# Shaping a minibinder against the heme-degrading monooxygenase HmoB

The binding site on HmoB, a heme-degrading monooxygenase from Bacillaceae, posed a problem of mixed chemistry. Its helices and strands presented aromatic and aliphatic side chains, while nearby loops offered charges and backbone groups. A binder had to cover the nonpolar surface without leaving polar groups stranded.

Target sequence: MREASIVEIIEPLAVKGLIMQGETNKHQYIEEKIAHPAAKHYVIFSETGEFSETGYVVINNIPVTEEGRGDFEERFQNRAQLVETEPGFQAIRILRPLNDDTYAVMTVWDDEESFQNWQKSKSYENAHKKRGTQQALTPTIFPRKSFVTTFSATLSE

Starting sequence of the 93-residue minibinder: EEEEERELEEEERAAERFLSFMLSYYEENSGSGGGSREEFLELLEEYFDGGSIFDFLFYFFPDLSFEDLIFFFNFFWSNPENIRRVFRRYLRR

In silico complex, binder last:
């Protein structure tokens, strides 16, 4: 599996990657391990698609305990891969953290409208319903709240 | 203006369809342990008021594919006021 890095930047680093502009800061997503003291490092656990020259990036940031990583990753066995067919979809990357506890589920879209159209769709209607007993809450594997970050992005050379 | 009002109505209807789907899902998966509409709404309110929506979705919707789980999480994150408004209407009934 390939490695990736995300690093907060002021100016783009001289390496191919996505320059991701957030509301107050800028990051670069690079599909290799880089030697940078502020870099967060990942294994690319699952990937589909390629980045275009510009895009809209949505990252679901999900802290998971060390003990919970196996259970969390087991849910990826149920990937339907339906998001790849949505209009304006570019890529998905599921990133396992190497130097902290927070998974990053990255999707990249042509623009914000494409992402919003996915959110308005009925793609979930075919979600499997199953008769059975639902377990009581077990001790959580999520030590802190998950959150979403969004960026406008350009692909560097 | 009129385009913004139409867009807000569409978002509210999407939130209503979404919550109706979740409630139906929860009721069908309650089994002999019994989940009720009121129980679902109380659990969801707890998560809106301070809980983690992702934790709620992960544990109470175990048969969702990963993409649907992420879709649901993004939906809650992007539509919090619309979902809460529709949810509060359910509580008043």
């Amino acid at each position: 599996m390939r490695e990736a890095s995300i690093v907060e930047i002021i100016e783009p680093l001289a390496v191919k990657g996505l320059i991701m502009q957030g509301e107050t800061n800028k990051h670069q997503y690079i599909e290799e391990k880089i030697a940078h003291p502020a870099a967060k490092h990942y294994v690319i656990f699952s990937e589909t698609g390629e980045f275009s020259e510009t895009g809209y990036v949505v990252i679901n940031n999900i802290p998971v305990t060390e003990e919970g990583r196996g259970d969390f990753e087991e849910r990826f066995q149920n990937r339907a891969q339906l998001v790849e067919t949505e209009p304006g979809f570019q890529a998905i990357r599921i990133l396992r953290p190497l130097n902290d506890d927070t998974y990053a589920v990255m999707t990249v879209w042509d623009d914000e409208e494409s992402f919003q159209n996915w959110q308005k769709s009925k793609s979930y209607e075919n979600a499997h319903k199953k008769r059975g007993t639902q377990q009581a809450l077990t001790p959580t594997i999520f030590p802190r709240k998950s959150f979403v970050t969004t960026f406008s992005a350009t692909l560097s050379e | 203006e009129e385009e913004e009002e139409r867009e807000l109505e569409e978002e509210e209807r999407a939130a209503e369809r979404f919550l109706s789907f979740m409630l139906s899902y929860y009721e069908e998966n309650s089994g002999s342990g019994g989940g009720s509409r009121e129980e679902f709404l109380e659990l969801l309110e707890e998560y809106f008021d301070g809980g983690s929506i992702f934790d709620f979705l992960f544990y109470f919707f175990p048969d969702l594919s990963f993409e649907d789980l992420i879709f649901f999480f993004n939906f809650f994150w992007s539509n919090p006021e619309n979902i809460r408004r529709v949810f509060r209407r359910y509580l008043r009934r």

All structures and the effects of all edits were computed rather than measured. Each round edited the binder and compared it with the reference, the best design up to that point.

## Round 1: E7Q

E7Q removed a charge from helix 1, where Glu7 had no steady contact with HmoB. The substitution was predicted to be neutral with respect to affinity and was not kept. Gln7 also lay clear of the target, which probably explained the indifference.

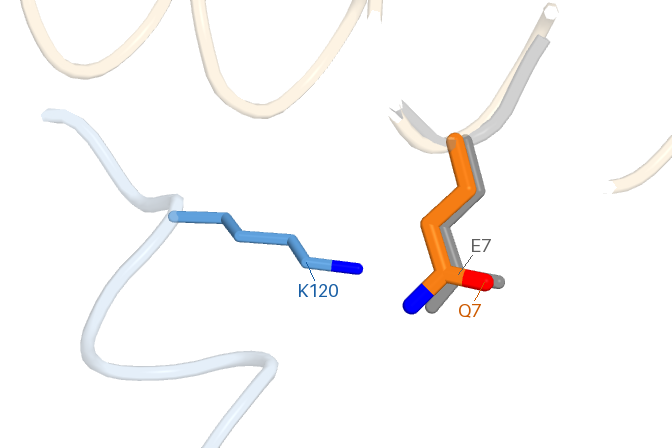
E7Q near target Lys120, with the old side chain in gray, the new one in orange and the target in blue. Only one of the repeated predictions is pictured each time, with dashes for its possible hydrogen bonds; only those that persist from model to model count as bonds in the text.

## Round 2: E67A + L69F

Both edits fell in helix 4. Glu67 formed a salt bridge with target Arg79 and hydrogen bonds to the backbone of Ala80 and Gln81, while Leu69 grazed target Arg75. Following E67A + L69F, predicted binding was reduced, and the pair was dropped. Phe69 reached target Phe76, but Ala67 made none of the polar bonds. Their loss was a plausible cause, although neither edit was tested alone.

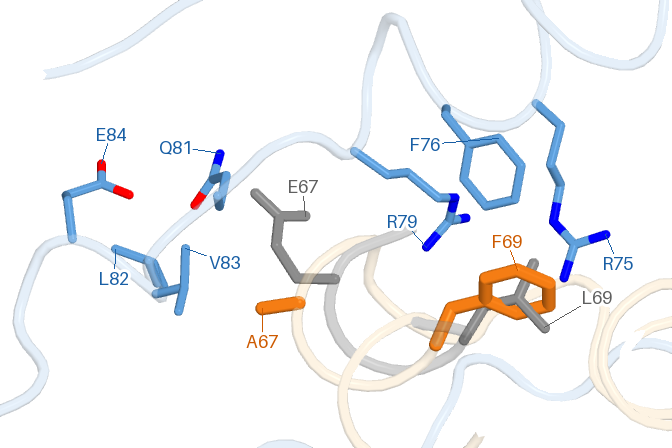
E67A + L69F with target Arg75, Phe76, Arg79, Gln81 and Val83.

## Round 3: F54Y

F54Y added a hydroxyl to Phe54, which lay in helix 3 against target Ile62, Phe72, Phe142 and Ser146. With this edit, the model suggested, binding would be severely compromised, so the reference stood. Tyr54 kept Ile62 and Phe142 but lost the other two. This largely nonpolar pocket apparently had little tolerance for a longer, more polar ring.

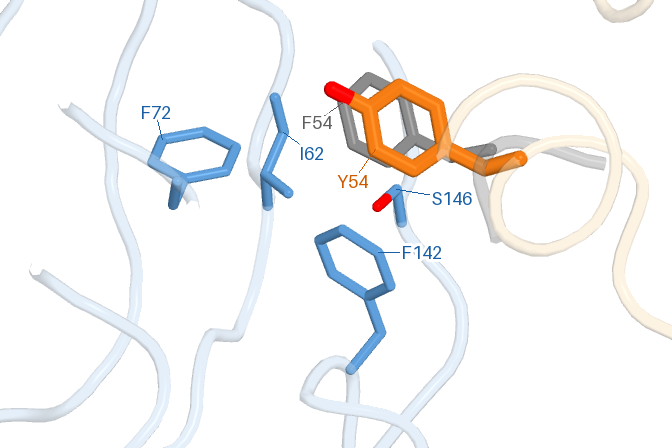
F54Y with target Ile62, Phe72, Phe142 and Ser146.

## Round 4: E67Q

E67Q replaced the acid that paired with target Arg79 by an uncharged amide. The substitution was neutral for predicted affinity and was not retained. Gln67 rested on target Gln81 and Val83 without the salt bridge or hydrogen bonds, so those bonds alone could not explain round 2. Relief of repulsion from target Glu84 may have offset their loss, as may packing that alanine could not supply.

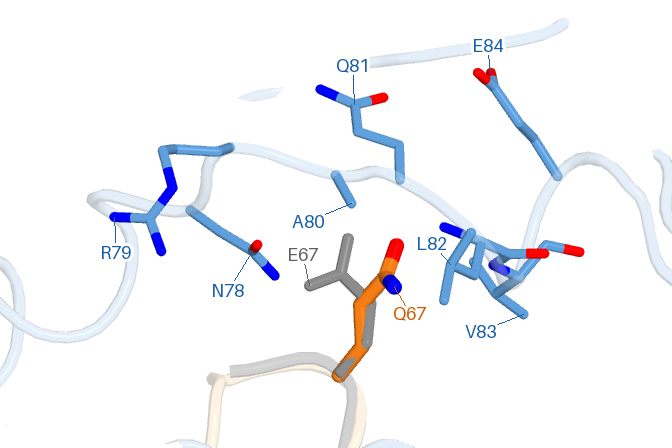
E67Q beside the target segment from Asn78 to Glu84.

## Round 5: F71T

F71T shortened Phe71, a helix 4 residue nestled against target Trp118, Gln119 and Tyr124. Following the edit, modelled binding was reduced, and phenylalanine stayed. Thr71 touched target Gln119 and Lys122 but neither aromatic residue. A small branched side chain probably could not cover the surface that a ring had.

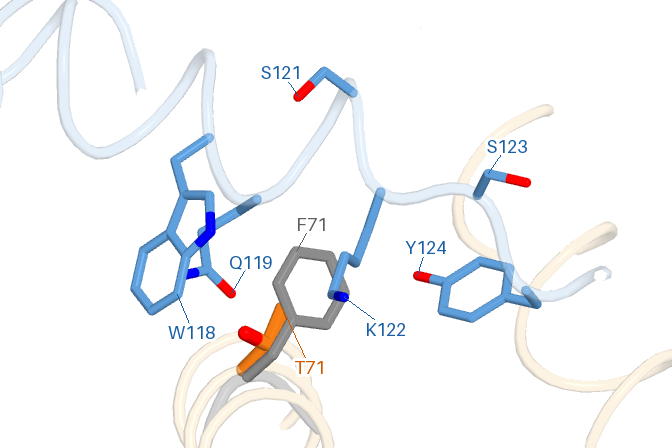
F71T with target Trp118, Gln119, Lys122 and Tyr124.

## Round 6: Y25V

Y25V removed a ring from helix 1 that only brushed target His128 and Lys129. Binding would probably be untouched by this edit, according to the prediction, and it was set aside. Val25 still skimmed His128, suggesting that the tyrosine had contributed little in this design.

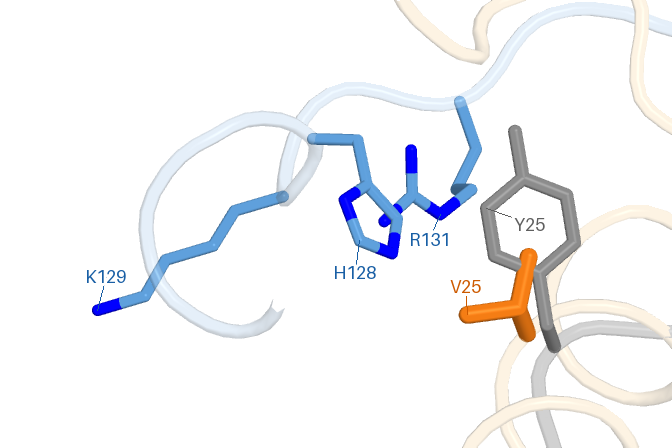
Y25V near target His128, Lys129 and Arg131.

## Round 7: I70W

I70W enlarged Ile70, which sat in helix 4 against the target strand residues Asn60 and Val105. The substitution reduced predicted affinity and was rejected. Trp70 kept both partners and added target Trp118, but binder Phe54 lost target Ser146 and binder Glu67 lost its packing on target Val83. The bulky indole seemed to have displaced its neighbors.

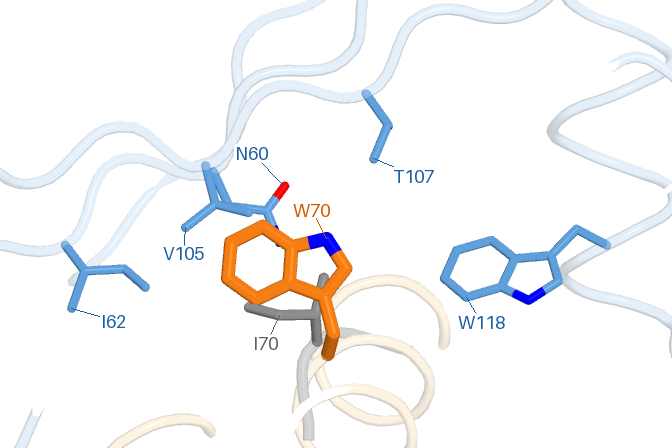
I70W with target Asn60, Val105 and Trp118.

## Round 8: S30Y + G50S

Ser30, in a binder loop, lay just within reach of target Thr133, while Gly50 in helix 2 hydrogen-bonded through its backbone to target Lys145. Following S30Y + G50S, computed binding was essentially unaltered, and neither edit was kept. Tyr30 settled against target Gln134, and Ser50 lost the bond to Lys145. The two effects may have been minor or may have cancelled.

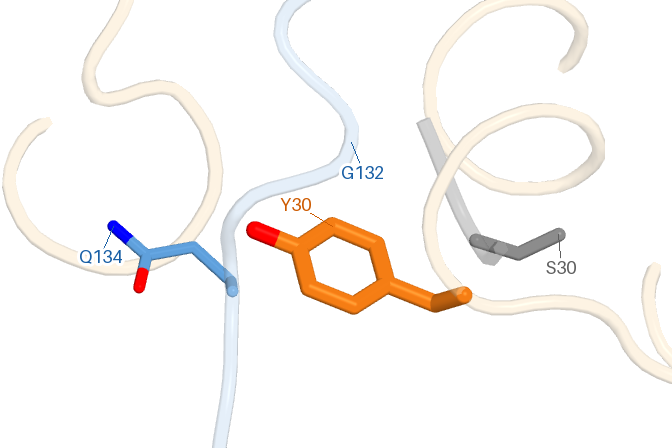
S30Y with target Gly132 and Gln134.

## Round 9: F18A + F71W

Phe18 in helix 1 leaned on target Tyr124, which Phe71 also touched along with Trp118 and Gln119. If F18A + F71W were made, binding would be expected to stay much the same, so the reference was unchanged. Ala18 nearly let go of Tyr124. Trp71 kept all three partners, added target Lys122 and hydrogen-bonded to the backbone of Trp118. A ring with a hydrogen-bond donor thus appeared acceptable here, though any benefit could have been masked by F18A.

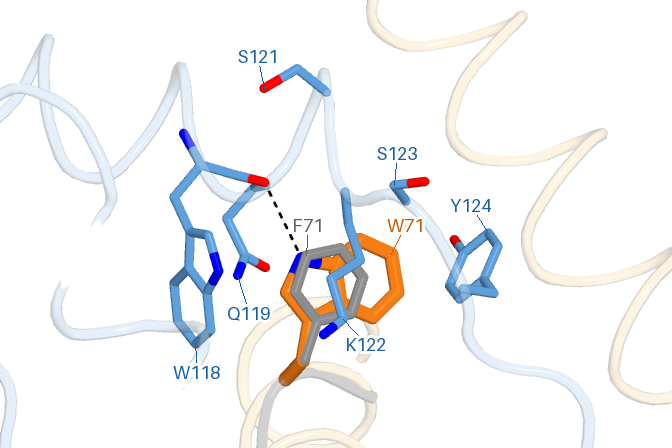
F71W with target Trp118, Gln119, Lys122 and Tyr124.

## Round 10: D68P

D68P replaced Asp68, which made glancing contact with target Ser123, Tyr124 and Ala127. The substitution was predicted to be neutral for affinity and was not adopted. Pro68 packed against Ala127. Proline usually disrupts helices, but its place near the start of helix 4 may have made it tolerable.

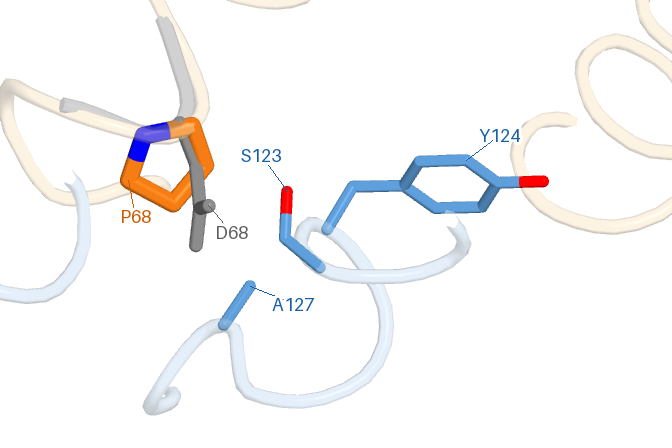
D68P with target Ser123, Tyr124 and Ala127.

## Round 11: E67D + F71H

This round shortened Glu67, the partner of target Arg79, and replaced Phe71, which lay on target Trp118, Gln119 and Tyr124. Following E67D + F71H, predicted binding was enhanced, and the variant became the reference.

Asp67 preserved the salt bridge and extended its hydrogen bonding along the target backbone from Ala80 through Val83. His71 packed on Trp118 and Gln119 and hydrogen-bonded to the backbone of both. The shorter acid probably fitted its loop more closely, while the imidazole combined a flat ring with polar nitrogens. The gain could not be assigned to either edit alone.

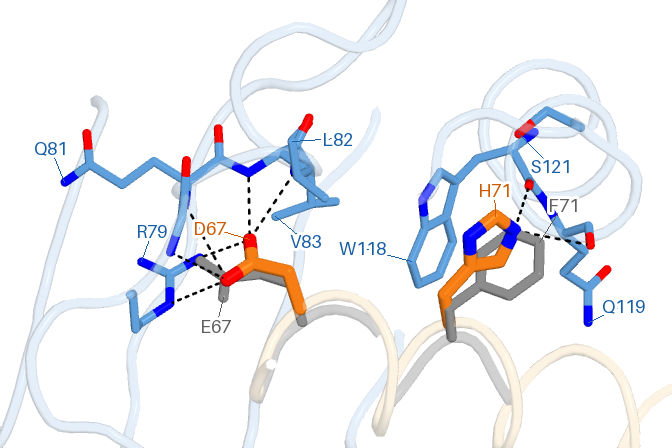
E67D + F71H with target Arg79 to Val83, Trp118 and Gln119.

## Round 12: E11I + F54H

Glu11 in helix 1 lightly touched target Lys120, and Phe54 occupied the pocket lined by target Ile62, Phe72 and Phe142. If E11I + F54H were made, binding would be expected to be badly compromised, and the pair was discarded. Ile11 had no steady partner. His54 gained a hydrogen bond to target Ser146 but lost Ile62 and Phe72. Given round 3, the polar ring was the likelier cause.

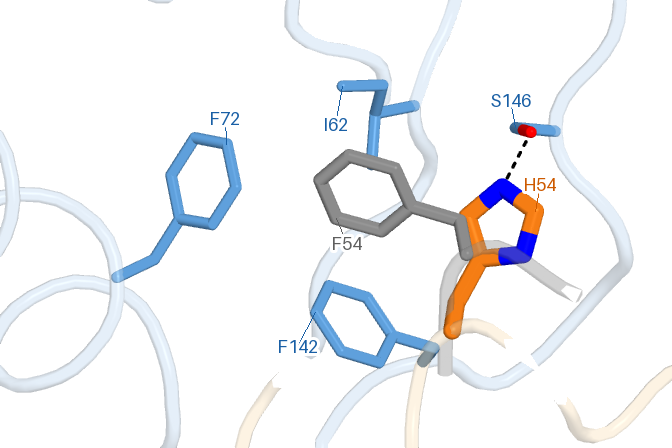
F54H with target Ile62, Phe72, Phe142 and Ser146.

## Round 13: N79Y

N79Y altered binder Asn79, a loop residue after helix 4 with no steady target contact. The substitution enhanced predicted affinity and was carried into the reference. Tyr79 lay against target Lys120, and binder Tyr25 gained a hydrogen bond to the backbone of target His128, although a few hydrogen bonds elsewhere were lost. An aromatic face suits the long hydrocarbon stem of lysine, so the edit probably helped by extending the interface.

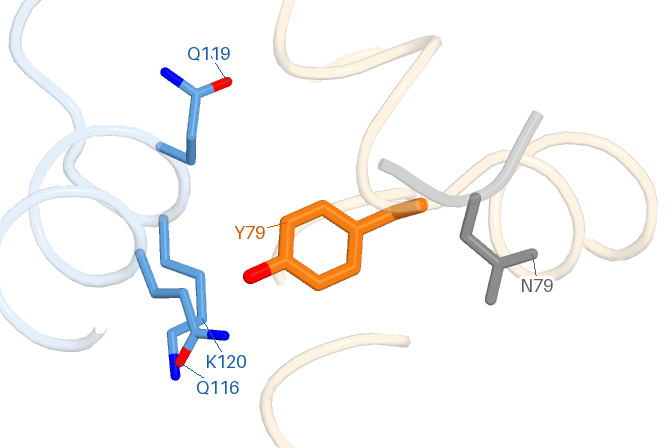
N79Y with target Gln116, Gln119 and Lys120.

## Round 14: F60R

F60R placed a charge in helix 3, where Phe60 had no lasting contact with HmoB. Following the edit, modelled binding was about the same, and it was not kept. Arg60 merely skirted target Gln134, Gln135 and Leu137, probably too loosely to matter.

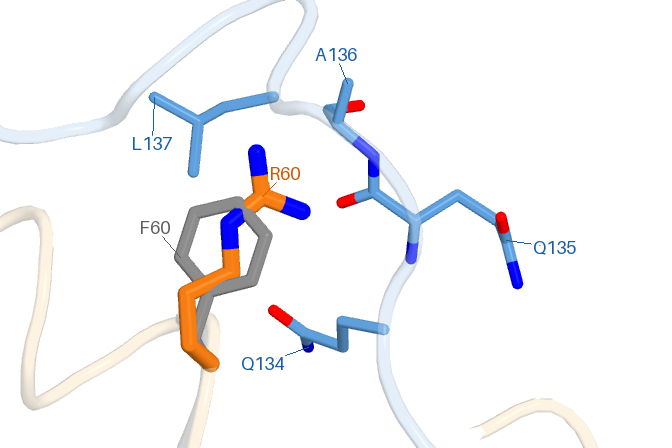
F60R beside the target loop from Gln134 to Leu137.

## Round 15: F66M + L69Q

Phe66 in helix 4 packed against target Phe76, Arg79, Ile94 and Val105, whereas Leu69 only grazed target Arg75. With F66M + L69Q, the model indicated, binding would be compromised, so both were dropped. Gln69 hydrogen-bonded to Arg75, but Met66 touched only Arg75 and Phe76. Losing contact with the strand residues Ile94 and Val105 was a likely cost, though an effect of L69Q could not be excluded.

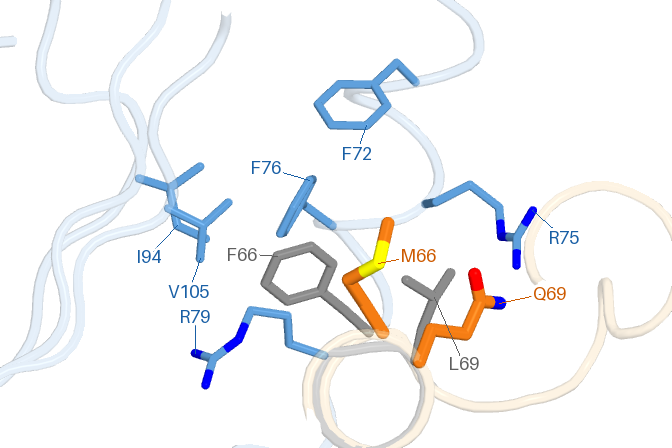
F66M + L69Q with target Arg75, Phe76, Arg79, Ile94 and Val105.

## Round 16: F54I + Y79F

These edits replaced Phe54, in the pocket beside target Phe72, and Tyr79, on target Lys120. The F54I + Y79F substitutions reduced predicted affinity and were not retained. Phe79 kept Lys120 and added target Gln119. Ile54 held target Ile62, Phe142 and Ser146 but, like tyrosine and histidine before it, lost Phe72. Nonpolar character alone seemed insufficient there, although the missing hydroxyl at position 79 might also have mattered.

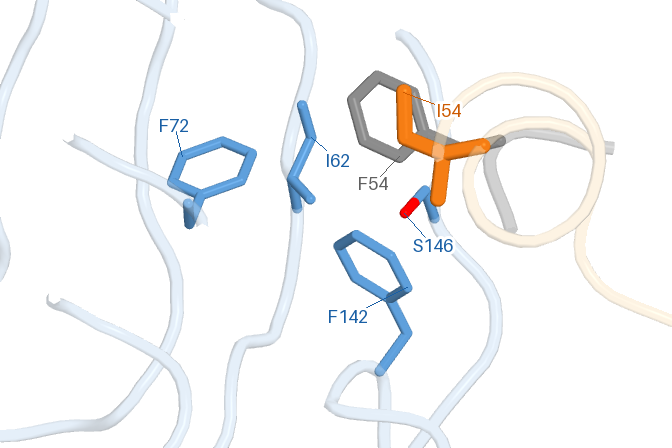
F54I with target Ile62, Phe72, Phe142 and Ser146.

## The final design

The best design was that of round 13. It carried E67D + F71H + N79Y, had a confidently modelled interface and was predicted to bind far better than the starting design.

Final sequence: EEEEERELEEEERAAERFLSFMLSYYEENSGSGGGSREEFLELLEEYFDGGSIFDFLFYFFPDLSFDDLIHFFNFFWSYPENIRRVFRRYLRR

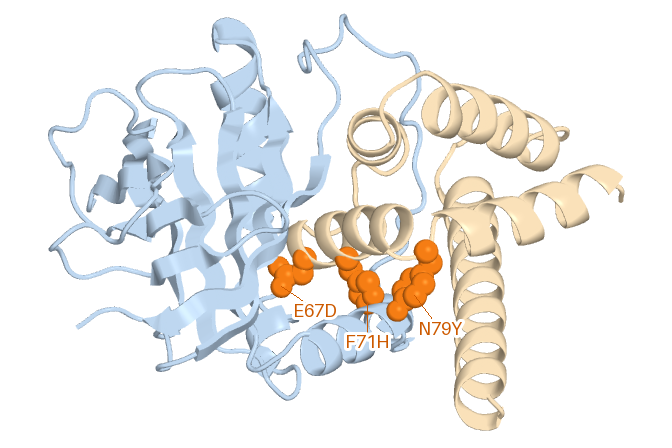
The final complex, with the target in pale blue, the binder in pale orange and the side chains that differ from the start as orange spheres.

## What HmoB wanted from a binder

The predictions favored a closely fitted nonpolar core. The clearest preference was for binder Phe54, against target Ile62, Phe72 and Phe142. Binder Ile70 suited target Asn60 and Val105, and binder Phe66 probably mattered for reaching target Ile94 and Val105. Binder Phe58, Tyr59 and Phe73 also made broad contact but were never varied.

Around that core, the predictions favored a short acid at binder position 67 for target Arg79 and the adjoining backbone, together with a hydrogen-bonding ring at 71 for target Trp118 and Gln119. They also favored tyrosine at binder position 79, over target Lys120.

The changes to avoid, on this computed evidence, were polar rings and probably aliphatic residues at 54, a bulky ring at 70 and a small side chain at 71. Edits at the peripheral positions 7, 25, 60 and 68 made little predicted difference.